Changing a minibinder against RecX

The target is the regulatory protein RecX from Neptunomonas.

Target sequence: MEVLTEIKQAVMGLLSRREYSRCEIERKYLSRFDANALSEVLDQCEEMGYQSDQRCAESLVRNKISQGYGLLKILQEGRRKGLDELYINAALTEANPDWFAIATELYQRKFAKEPEQPDRKAYEKRMRYITSRGFSFDQAKAAHEYHLESIKNYPN

Starting binder sequence: DDEDEDEDERFNRAYREELEELLREVMEQLERLLERGEPDPDVIRFFIQIIIQIAYLLFFLEEEEE

Here is the predicted structure of the unmutated complex.
């Protein structure tokens, strides 16, 4: 009884600051609290709507899109948080991001002051930078081509 | 020597390892969905598209290292 109250206070403290996945909360507290007691508290938090992996996935997707990340980075972060990919897919469907536009904006922001015509090594480094932010190769290639077309038509 | 200072090569190896781990995990999830007879085609398509994206990136990284 007193133990469950202590656990609930700790968990609710976390949830008051942001969405947390169940897995994230377990990683924080399994070394401190009895596993069965923690599980009981987390079950109650889920039932009452205080904790939701679905909302955590929605928050993750929204934040990563706003930071200019692509799908694969979102999936990597979701897996690190122990979030089901089905929740990530649902959140992405709702957000409906334009990945090509996001990748293009990132490309233009990062490479606007570099040479317009990169050599092969520089091109590959640009592709690696964009794809490492979670975008597909097609998205990185399209961002590159759009950037070159925008310079040709609207030189700064 | 360039090998000791090649930050790009260290980055590629770490990134390749991350992609390979993600690929394995996505394939396992897809296999579990198929074994259950959970045939929502939109969910299956989502996983297949991710697998294809990762495969192209791994090919790109291998070609770059050569």
């Amino acid at each position: 009884m007193e133990v469950l109250t202590e656990i609930k206070q700790a968990v609710m403290g976390l949830l008051s600051r942001r969405e947390y996945s169940r897995c994230e909360i377990e990683r924080k507290y399994l070394s401190r609290f009895d596993a069965n007691a923690l599980s009981e508290v987390l079950d109650q938090c889920e039932e009452m709507g205080y904790q939701s992996d679905q909302r955590c996935a929605e928050s993750l997707v929204r934040n990563k899109i706003s930071q200019g990340y692509g799908l694969l980075k979102i999936l990597q972060e979701g897996r690190r948080k122990g979030l089901d990919e089905l929740y990530i897919n649902a959140a992405l469907t709702e957000a409906n991001p334009d990945w090509f536009a996001i990748a293009t904006e990132l490309y233009q922001r990062k490479f606007a002051k570099e040479p317009e015509q990169p050599d092969r090594k520089a091109y590959e480094k640009r592709m690696r930078y964009i794809t490492s932010r979670g975008f597909s190769f097609d998205q990185a290639k399209a961002a590159h081509e759009y950037h070159l077309e925008s310079i040709k038509n609207y030189p700064n | 020597d360039d090998e000791d200072e090649d930050e790009d090569e260290r980055f590629n190896r770490a990134y390749r390892e991350e992609l390979e781990e993600l690929l394995r995990e996505v394939m396992e999830q897809l296999e579990r969905l198929l074994e259950r007879g959970e045939p929502d085609p939109d969910v299956i398509r989502f996983f297949i598209q991710i697998i294809i994206q990762i495969a192209y990136l791994l090919f790109f990284l291998e070609e770059e290292e050569e």

Every structure here, and every gain, loss or tie in binding, is a computational estimate rather than a measurement.

1. Q: Is the binder change Gln29Arg predicted to reduce binding to the target? A: No, to increase it. Gln29, in the binder's first helix, only grazes target Asp84 and Glu85, whereas Arg29 forms salt bridges with both and rests against Glu85. A long, positive side chain appears to suit this acidic patch. Binder Asp8 also gains a salt bridge to target Lys125. This mutant becomes the parent, the design that the next change builds on and is compared with.

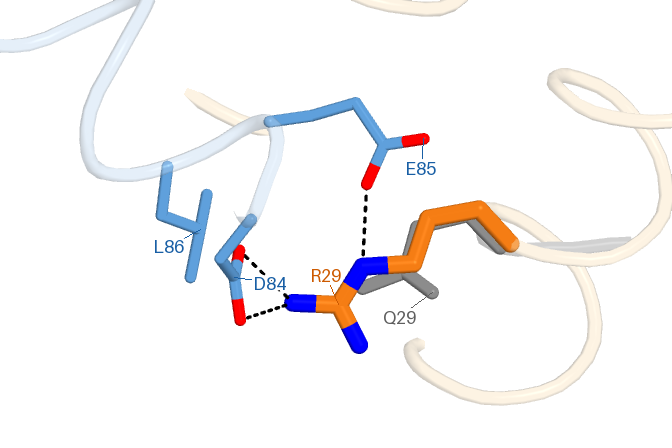
Gln29Arg beside target Asp84, Glu85 and Leu86, with the old side chain gray, the new one orange and target residues blue. Dashes in these pictures mark polar contacts in a single prediction; the discussion ignores those that don't recur across predictions.

2. Q: Is the Glu21Asp, Glu25His, Tyr56Gln mutant predicted to strengthen or weaken binding? A: To strengthen it. In the first helix, Glu21 has no stable contact, but Asp21 makes a salt bridge and a backbone hydrogen bond with target Arg79. His25 gives up Glu25's salt bridge to Arg79, still leans on that residue and hydrogen-bonds to target Glu85. In the second helix, Gln56 trades tyrosine's contact with target Phe137 for a faint touch on Asp138. Engaging both Arg79 and Glu85 may explain the gain, though no change is tested alone. All three pass into the new parent.

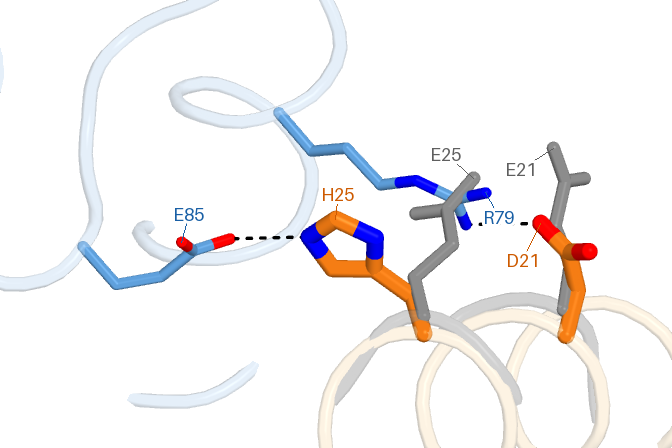
Glu25His and Glu21Asp with target Arg79 and Glu85.

3. Q: Does Asp42Glu weaken or strengthen modelled binding? A: Neither; it is steady. Position 42, in the second helix, makes no lasting target contact with either acid. Binder Asp8 picks up target Lys125 and binder Leu61 meets target Arg128, without evident benefit. The parent stays.

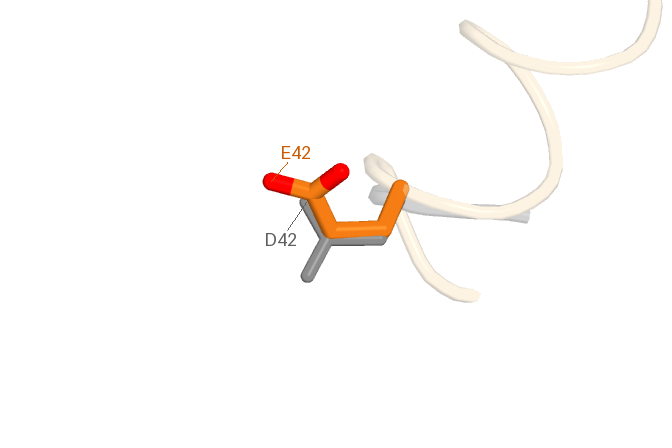
Asp42Glu, with no target residue near enough to draw.

4. Q: Do Glu18Lys, Arg29Tyr, Phe47Leu and Gln53Lys together weaken or strengthen the binder's predicted grip? A: They weaken it greatly, and the mutant cannot be placed reliably on the target. In the parent, Glu18 brushes target Gln76, Arg29 pairs with target Asp84 and Glu85, Phe47 lies against Glu85, and Gln53 meets target Ser136. Removing Arg29's positive charge plausibly contributes, but the blame cannot be divided. The parent is kept.

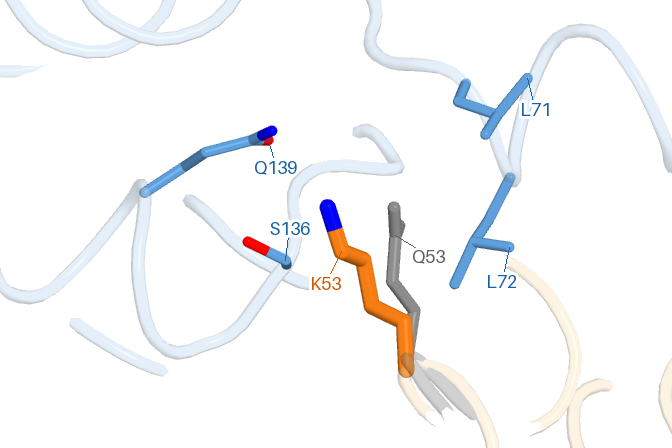
Gln53Lys, laid onto the parent's pose, near target Leu71, Leu72, Ser136 and Gln139.

5. Q: Are Phe11Leu, Asp21Ser, Phe46His and Glu64Val expected to reduce binding? A: Yes, they reduce it. Leu11 loses phenylalanine's contact with target Ser132, and His46 scarcely reaches target Asn89, where Phe46 meets both Asn89 and Glu85. Ser21 hydrogen-bonds to target Arg79 but cannot form a salt bridge. Val64 avoids the like charge of target Glu124, yet forfeits the salt bridge to target Arg128. Thinner packing and lost charge pairs probably add up. None of these changes is kept.

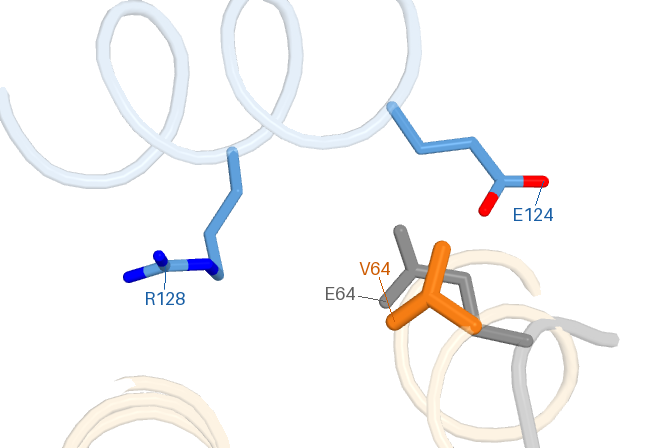
Glu64Val with target Glu124 and Arg128.

6. Q: Is the Arg29Glu, Leu57Glu, Leu61Phe, Glu64Gln mutant predicted to bind more strongly or more weakly? A: Far more weakly. Glu29 replaces the salt bridges to target Asp84 and Glu85 with a negative charge close to Glu85. Glu57 hydrogen-bonds to the backbone of target Phe137, but puts a charge where leucine lies against that residue and Thr131. Phe61 gains contact with target Arg128, while Gln64 and binder Asp8 lose their salt bridges to it. The charge reversal at 29 is a likely contributor, though it is not isolated. The parent stands.

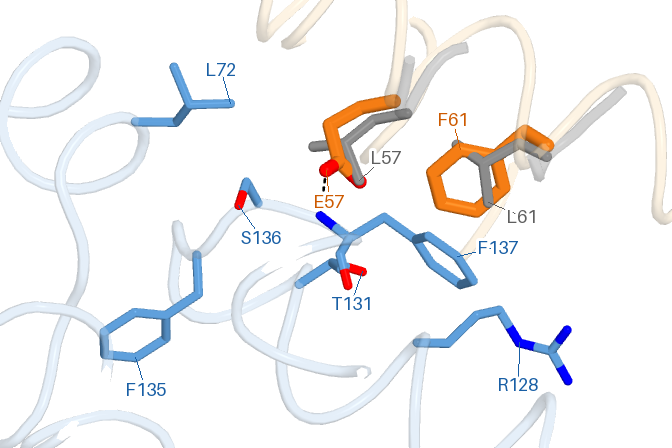
Leu57Glu and Leu61Phe among target Leu72, Arg128, Thr131, Phe135, Ser136 and Phe137.

7. Q: Do Tyr15Phe, Arg24Glu, Val26Ile and Leu57Val weaken or strengthen computed binding? A: They strengthen it. Phe15 stays against target Thr131 and Ser132, without tyrosine's hydrogen bond to the Thr131 backbone. Position 24 has no stable contact before or after. The longer Ile26 reaches target Glu85, which valine does not, and Val57 keeps Thr131 while exchanging target Phe137 for Ser136. Binder Leu22 and Phe46 gain contacts with target Leu75 and Leu92, respectively. A closer nonpolar fit may be responsible, but the credit belongs to the set. This mutant is now the parent.

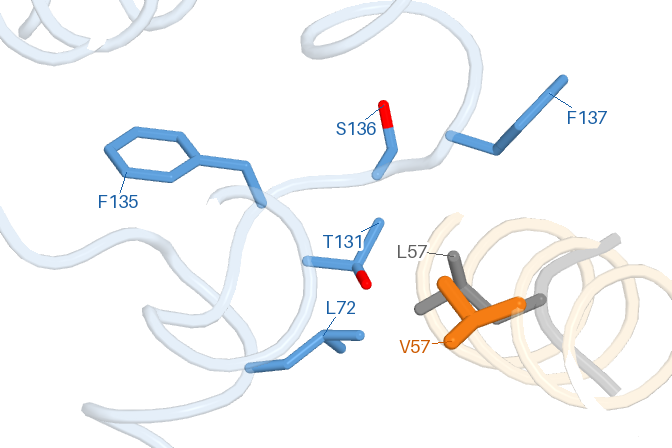
Leu57Val among target Leu72, Thr131, Phe135, Ser136 and Phe137.

8. Q: Does Glu35Arg loosen or tighten the predicted grip? A: Neither; it is essentially unchanged. This first-helix position has no steady target contact with either charge, which probably explains why the reversal is tolerated. The salt bridge from binder Asp8 to target Lys125 reappears, again without a gain. The change is not adopted.

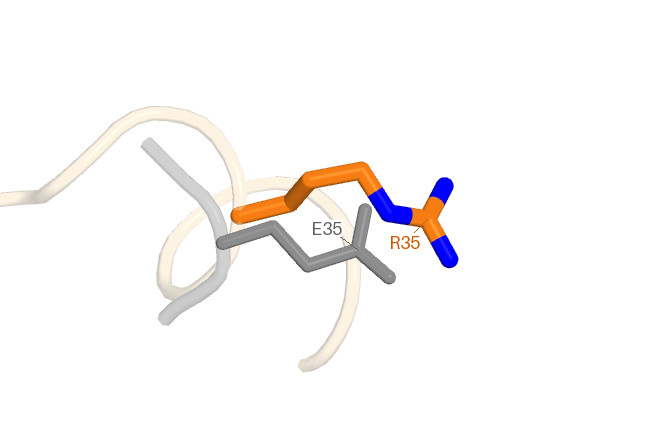
Glu35Arg, with no target residue within drawing range.

9. Q: Does Asp42Glu, made on the current parent, reduce predicted binding? A: No, binding holds. As before, neither acid engages the target. Binder Val57 loses its contact with target Ser136 at no apparent cost. The parent keeps Asp42.

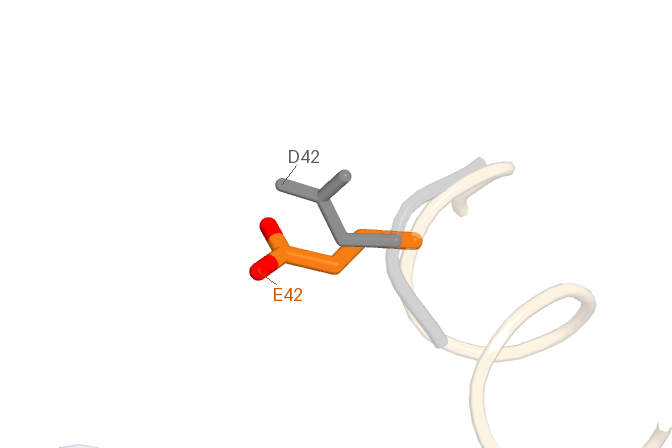
Asp42Glu, with no target residue close enough to show.

10. Q: Is the Glu18His, Leu19Phe, Phe46Glu, Val57Ala mutant predicted to strengthen or weaken binding? A: To weaken it sharply, leaving no trustworthy model of the complex. The parent's Glu18 and Leu19 only skim the target around Gln76. Phe46, however, rests on target Asn89 and Leu92, and Val57 on target Thr131 and Ser136. An acid at 46 and a tiny side chain at 57 would remove nonpolar contact at separate parts of the second helix, a possible cause. The parent is unchanged.

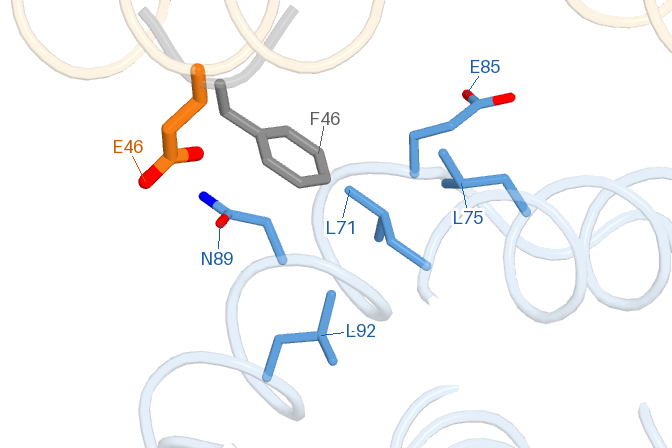
Phe46Glu, overlaid on the parent's pose, near target Leu71, Leu75, Glu85, Asn89 and Leu92.

11. Q: Do Phe11Met, Asn12His, Leu22Phe and Phe47Met weaken or strengthen modelled binding? A: They weaken it greatly. Met11 loses contact with target Ser132, and Met47 only grazes target Glu85, which Phe47 presses against. His12 meets target Arg128 as asparagine does. Phe22 extends leucine's contact with target Leu75 to Gln76 and Arg79, while binder Phe46 shifts from target Leu92 to Leu75. The larger ring at 22 may disturb the fit, or the lost rings at 11 and 47 may matter more. All four changes are dropped.

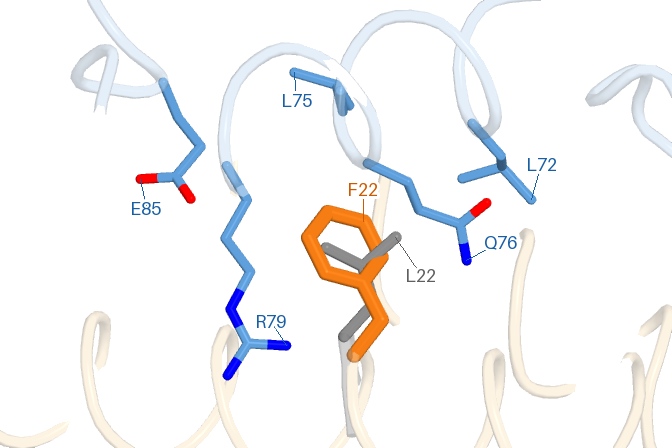
Leu22Phe with target Leu72, Leu75, Gln76, Arg79 and Glu85.

12. Q: Does Asn12Asp weaken or strengthen the binder's expected hold? A: Neither; it stays about the same. Asp12, in the first helix, keeps asparagine's contact with target Arg128 and adds a salt bridge. The contacts do not explain why this brings no gain, although binder Glu64 already pairs with that arginine. Asn12 stays in the parent.

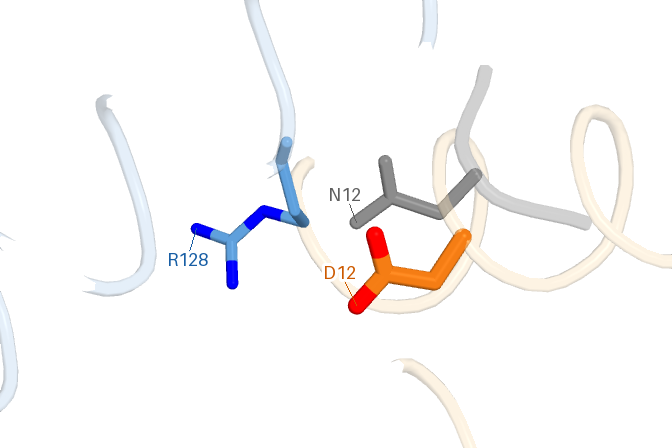
Asn12Asp beside target Arg128.

13. Q: Are His25Gln, Phe46Asn and Phe60Gln predicted to reduce binding? A: Yes, severely, and no dependable binding pose emerges. In the parent, His25 links target Arg79 and Glu85, Phe46 covers target Asn89 and Leu92, and Phe60 nestles among target Glu124, Met127, Arg128 and Phe137. Polar amides probably cannot replace the broad surfaces of these rings, though their separate effects are unknown. The parent remains.

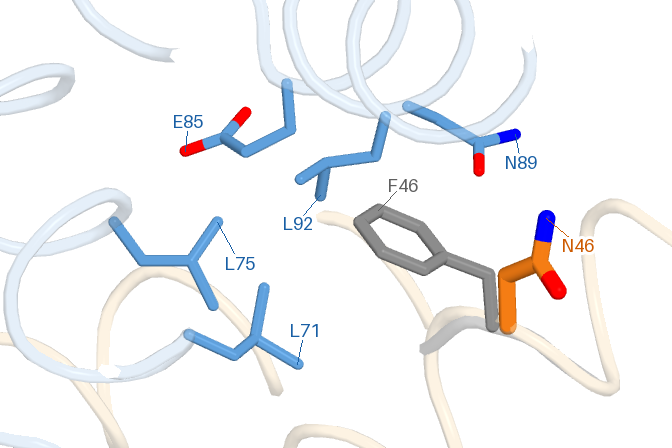
Phe46Asn, placed on the parent's pose, near target Leu71, Leu75, Glu85, Asn89 and Leu92.

14. Q: Is the Asp4Glu, Glu18Asp, Glu38Gln mutant predicted to strengthen or weaken binding? A: Neither; it binds about as well in the model. Position 4 in the first helix and position 38 in the loop make no lasting target contact, and either acid at 18 just brushes target Gln76. These mild changes seem too peripheral to matter and are not carried forward.

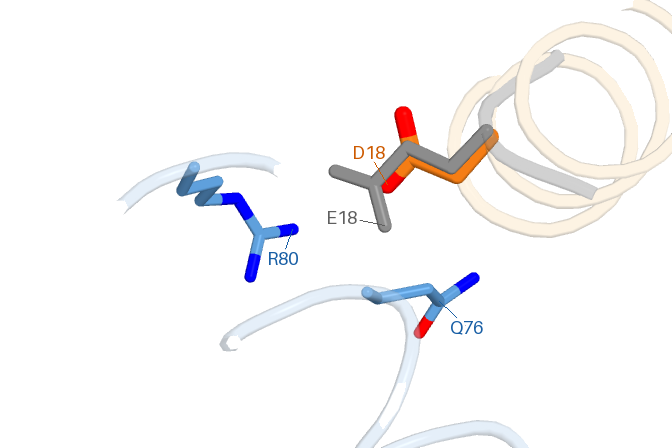
Glu18Asp near target Gln76 and Arg80.

15. Q: Does Ile54Arg weaken or strengthen computed binding? A: It weakens it drastically, and the mutant finds no convincing placement. Ile54, in the second helix, sits against target Leu72. Arginine would bring a long, charged side chain to this hydrophobic spot, where it is probably costly to bury. Here a single change accounts for the loss, and the parent keeps Ile54.

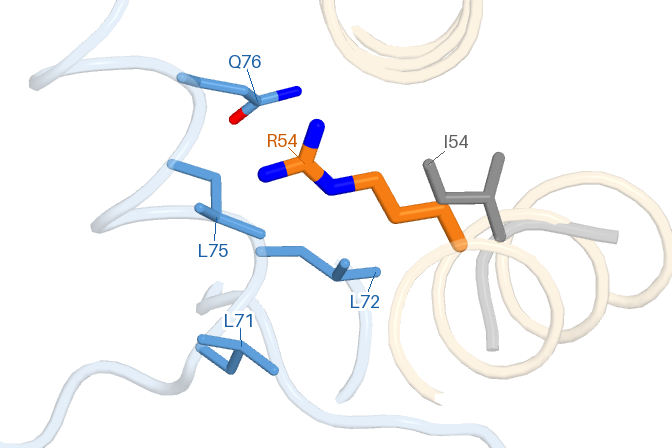
Ile54Arg, laid onto the parent's pose, near target Leu71, Leu72, Leu75 and Gln76.

16. Q: Do Glu18Phe, Leu19Asp, Leu22Ile and Ile50Glu loosen or tighten the predicted grip? A: They loosen it greatly, and the model gives no reliable complex. In the parent, Glu18 and Leu19 lightly touch target Gln76, Leu19 also skims target Leu72, and both Leu22 and Ile50 contact target Leu75. Acids at 19 and 50 would face these leucines, a plausible mismatch, though the other changes may contribute. The parent is retained.

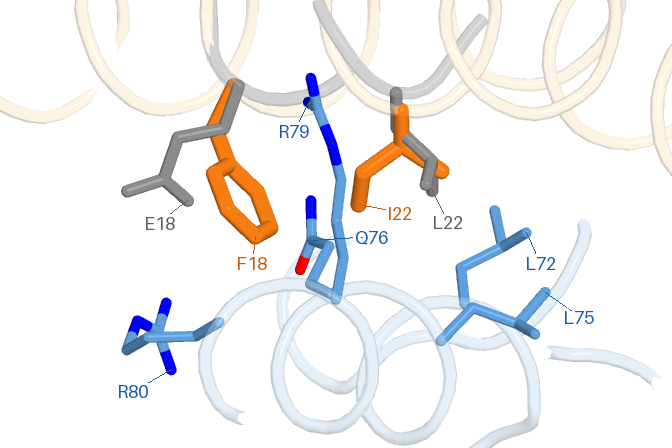
Leu22Ile and Glu18Phe, overlaid on the parent's pose, near target Leu72, Leu75, Gln76, Arg79 and Arg80.

The best design overall is mutant 7, which carries Tyr15Phe, Glu21Asp, Arg24Glu, Glu25His, Val26Ile, Gln29Arg, Tyr56Gln and Leu57Val. It is predicted to bind far better than the starting design, with a confidently modelled interface.

Final binder sequence: DDEDEDEDERFNRAFREELEDLLEHIMERLERLLERGEPDPDVIRFFIQIIIQIAQVLFFLEEEEE

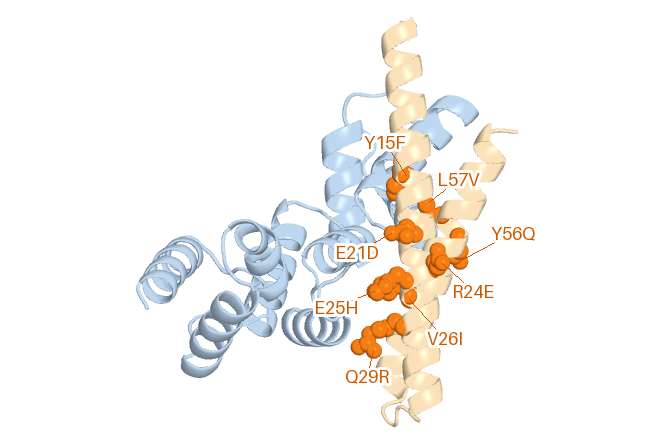
The whole final complex, with the target pale blue, the binder pale orange and side chains that differ from the start as orange spheres.

The predictions favor a binder that covers the target's leucines with nonpolar side chains: Ile54 on target Leu72, Leu22 and Ile50 on target Leu75, Val43 on target Leu86 and Phe46 on target Leu92. They also favor aromatic rings at binder positions 11, 15, 47 and 60, and a compact nonpolar residue at 57 against target Thr131. Around this core they favor matched polar partners: Arg29 for target Asp84 and Glu85, Asp21 for target Arg79, His25 between target Arg79 and Glu85, and Glu64 for target Arg128.

The evidence is clearest for arginine at 29 and against arginine at 54, since the other preferences rest on grouped changes or on contacts alone. The predictions suggest avoiding charges against the target's leucines, an acid at 29 and polar replacements for Phe46 or Phe60. They offer little reward for another acid beside target Arg128 or for changes at binder positions that do not reach the target.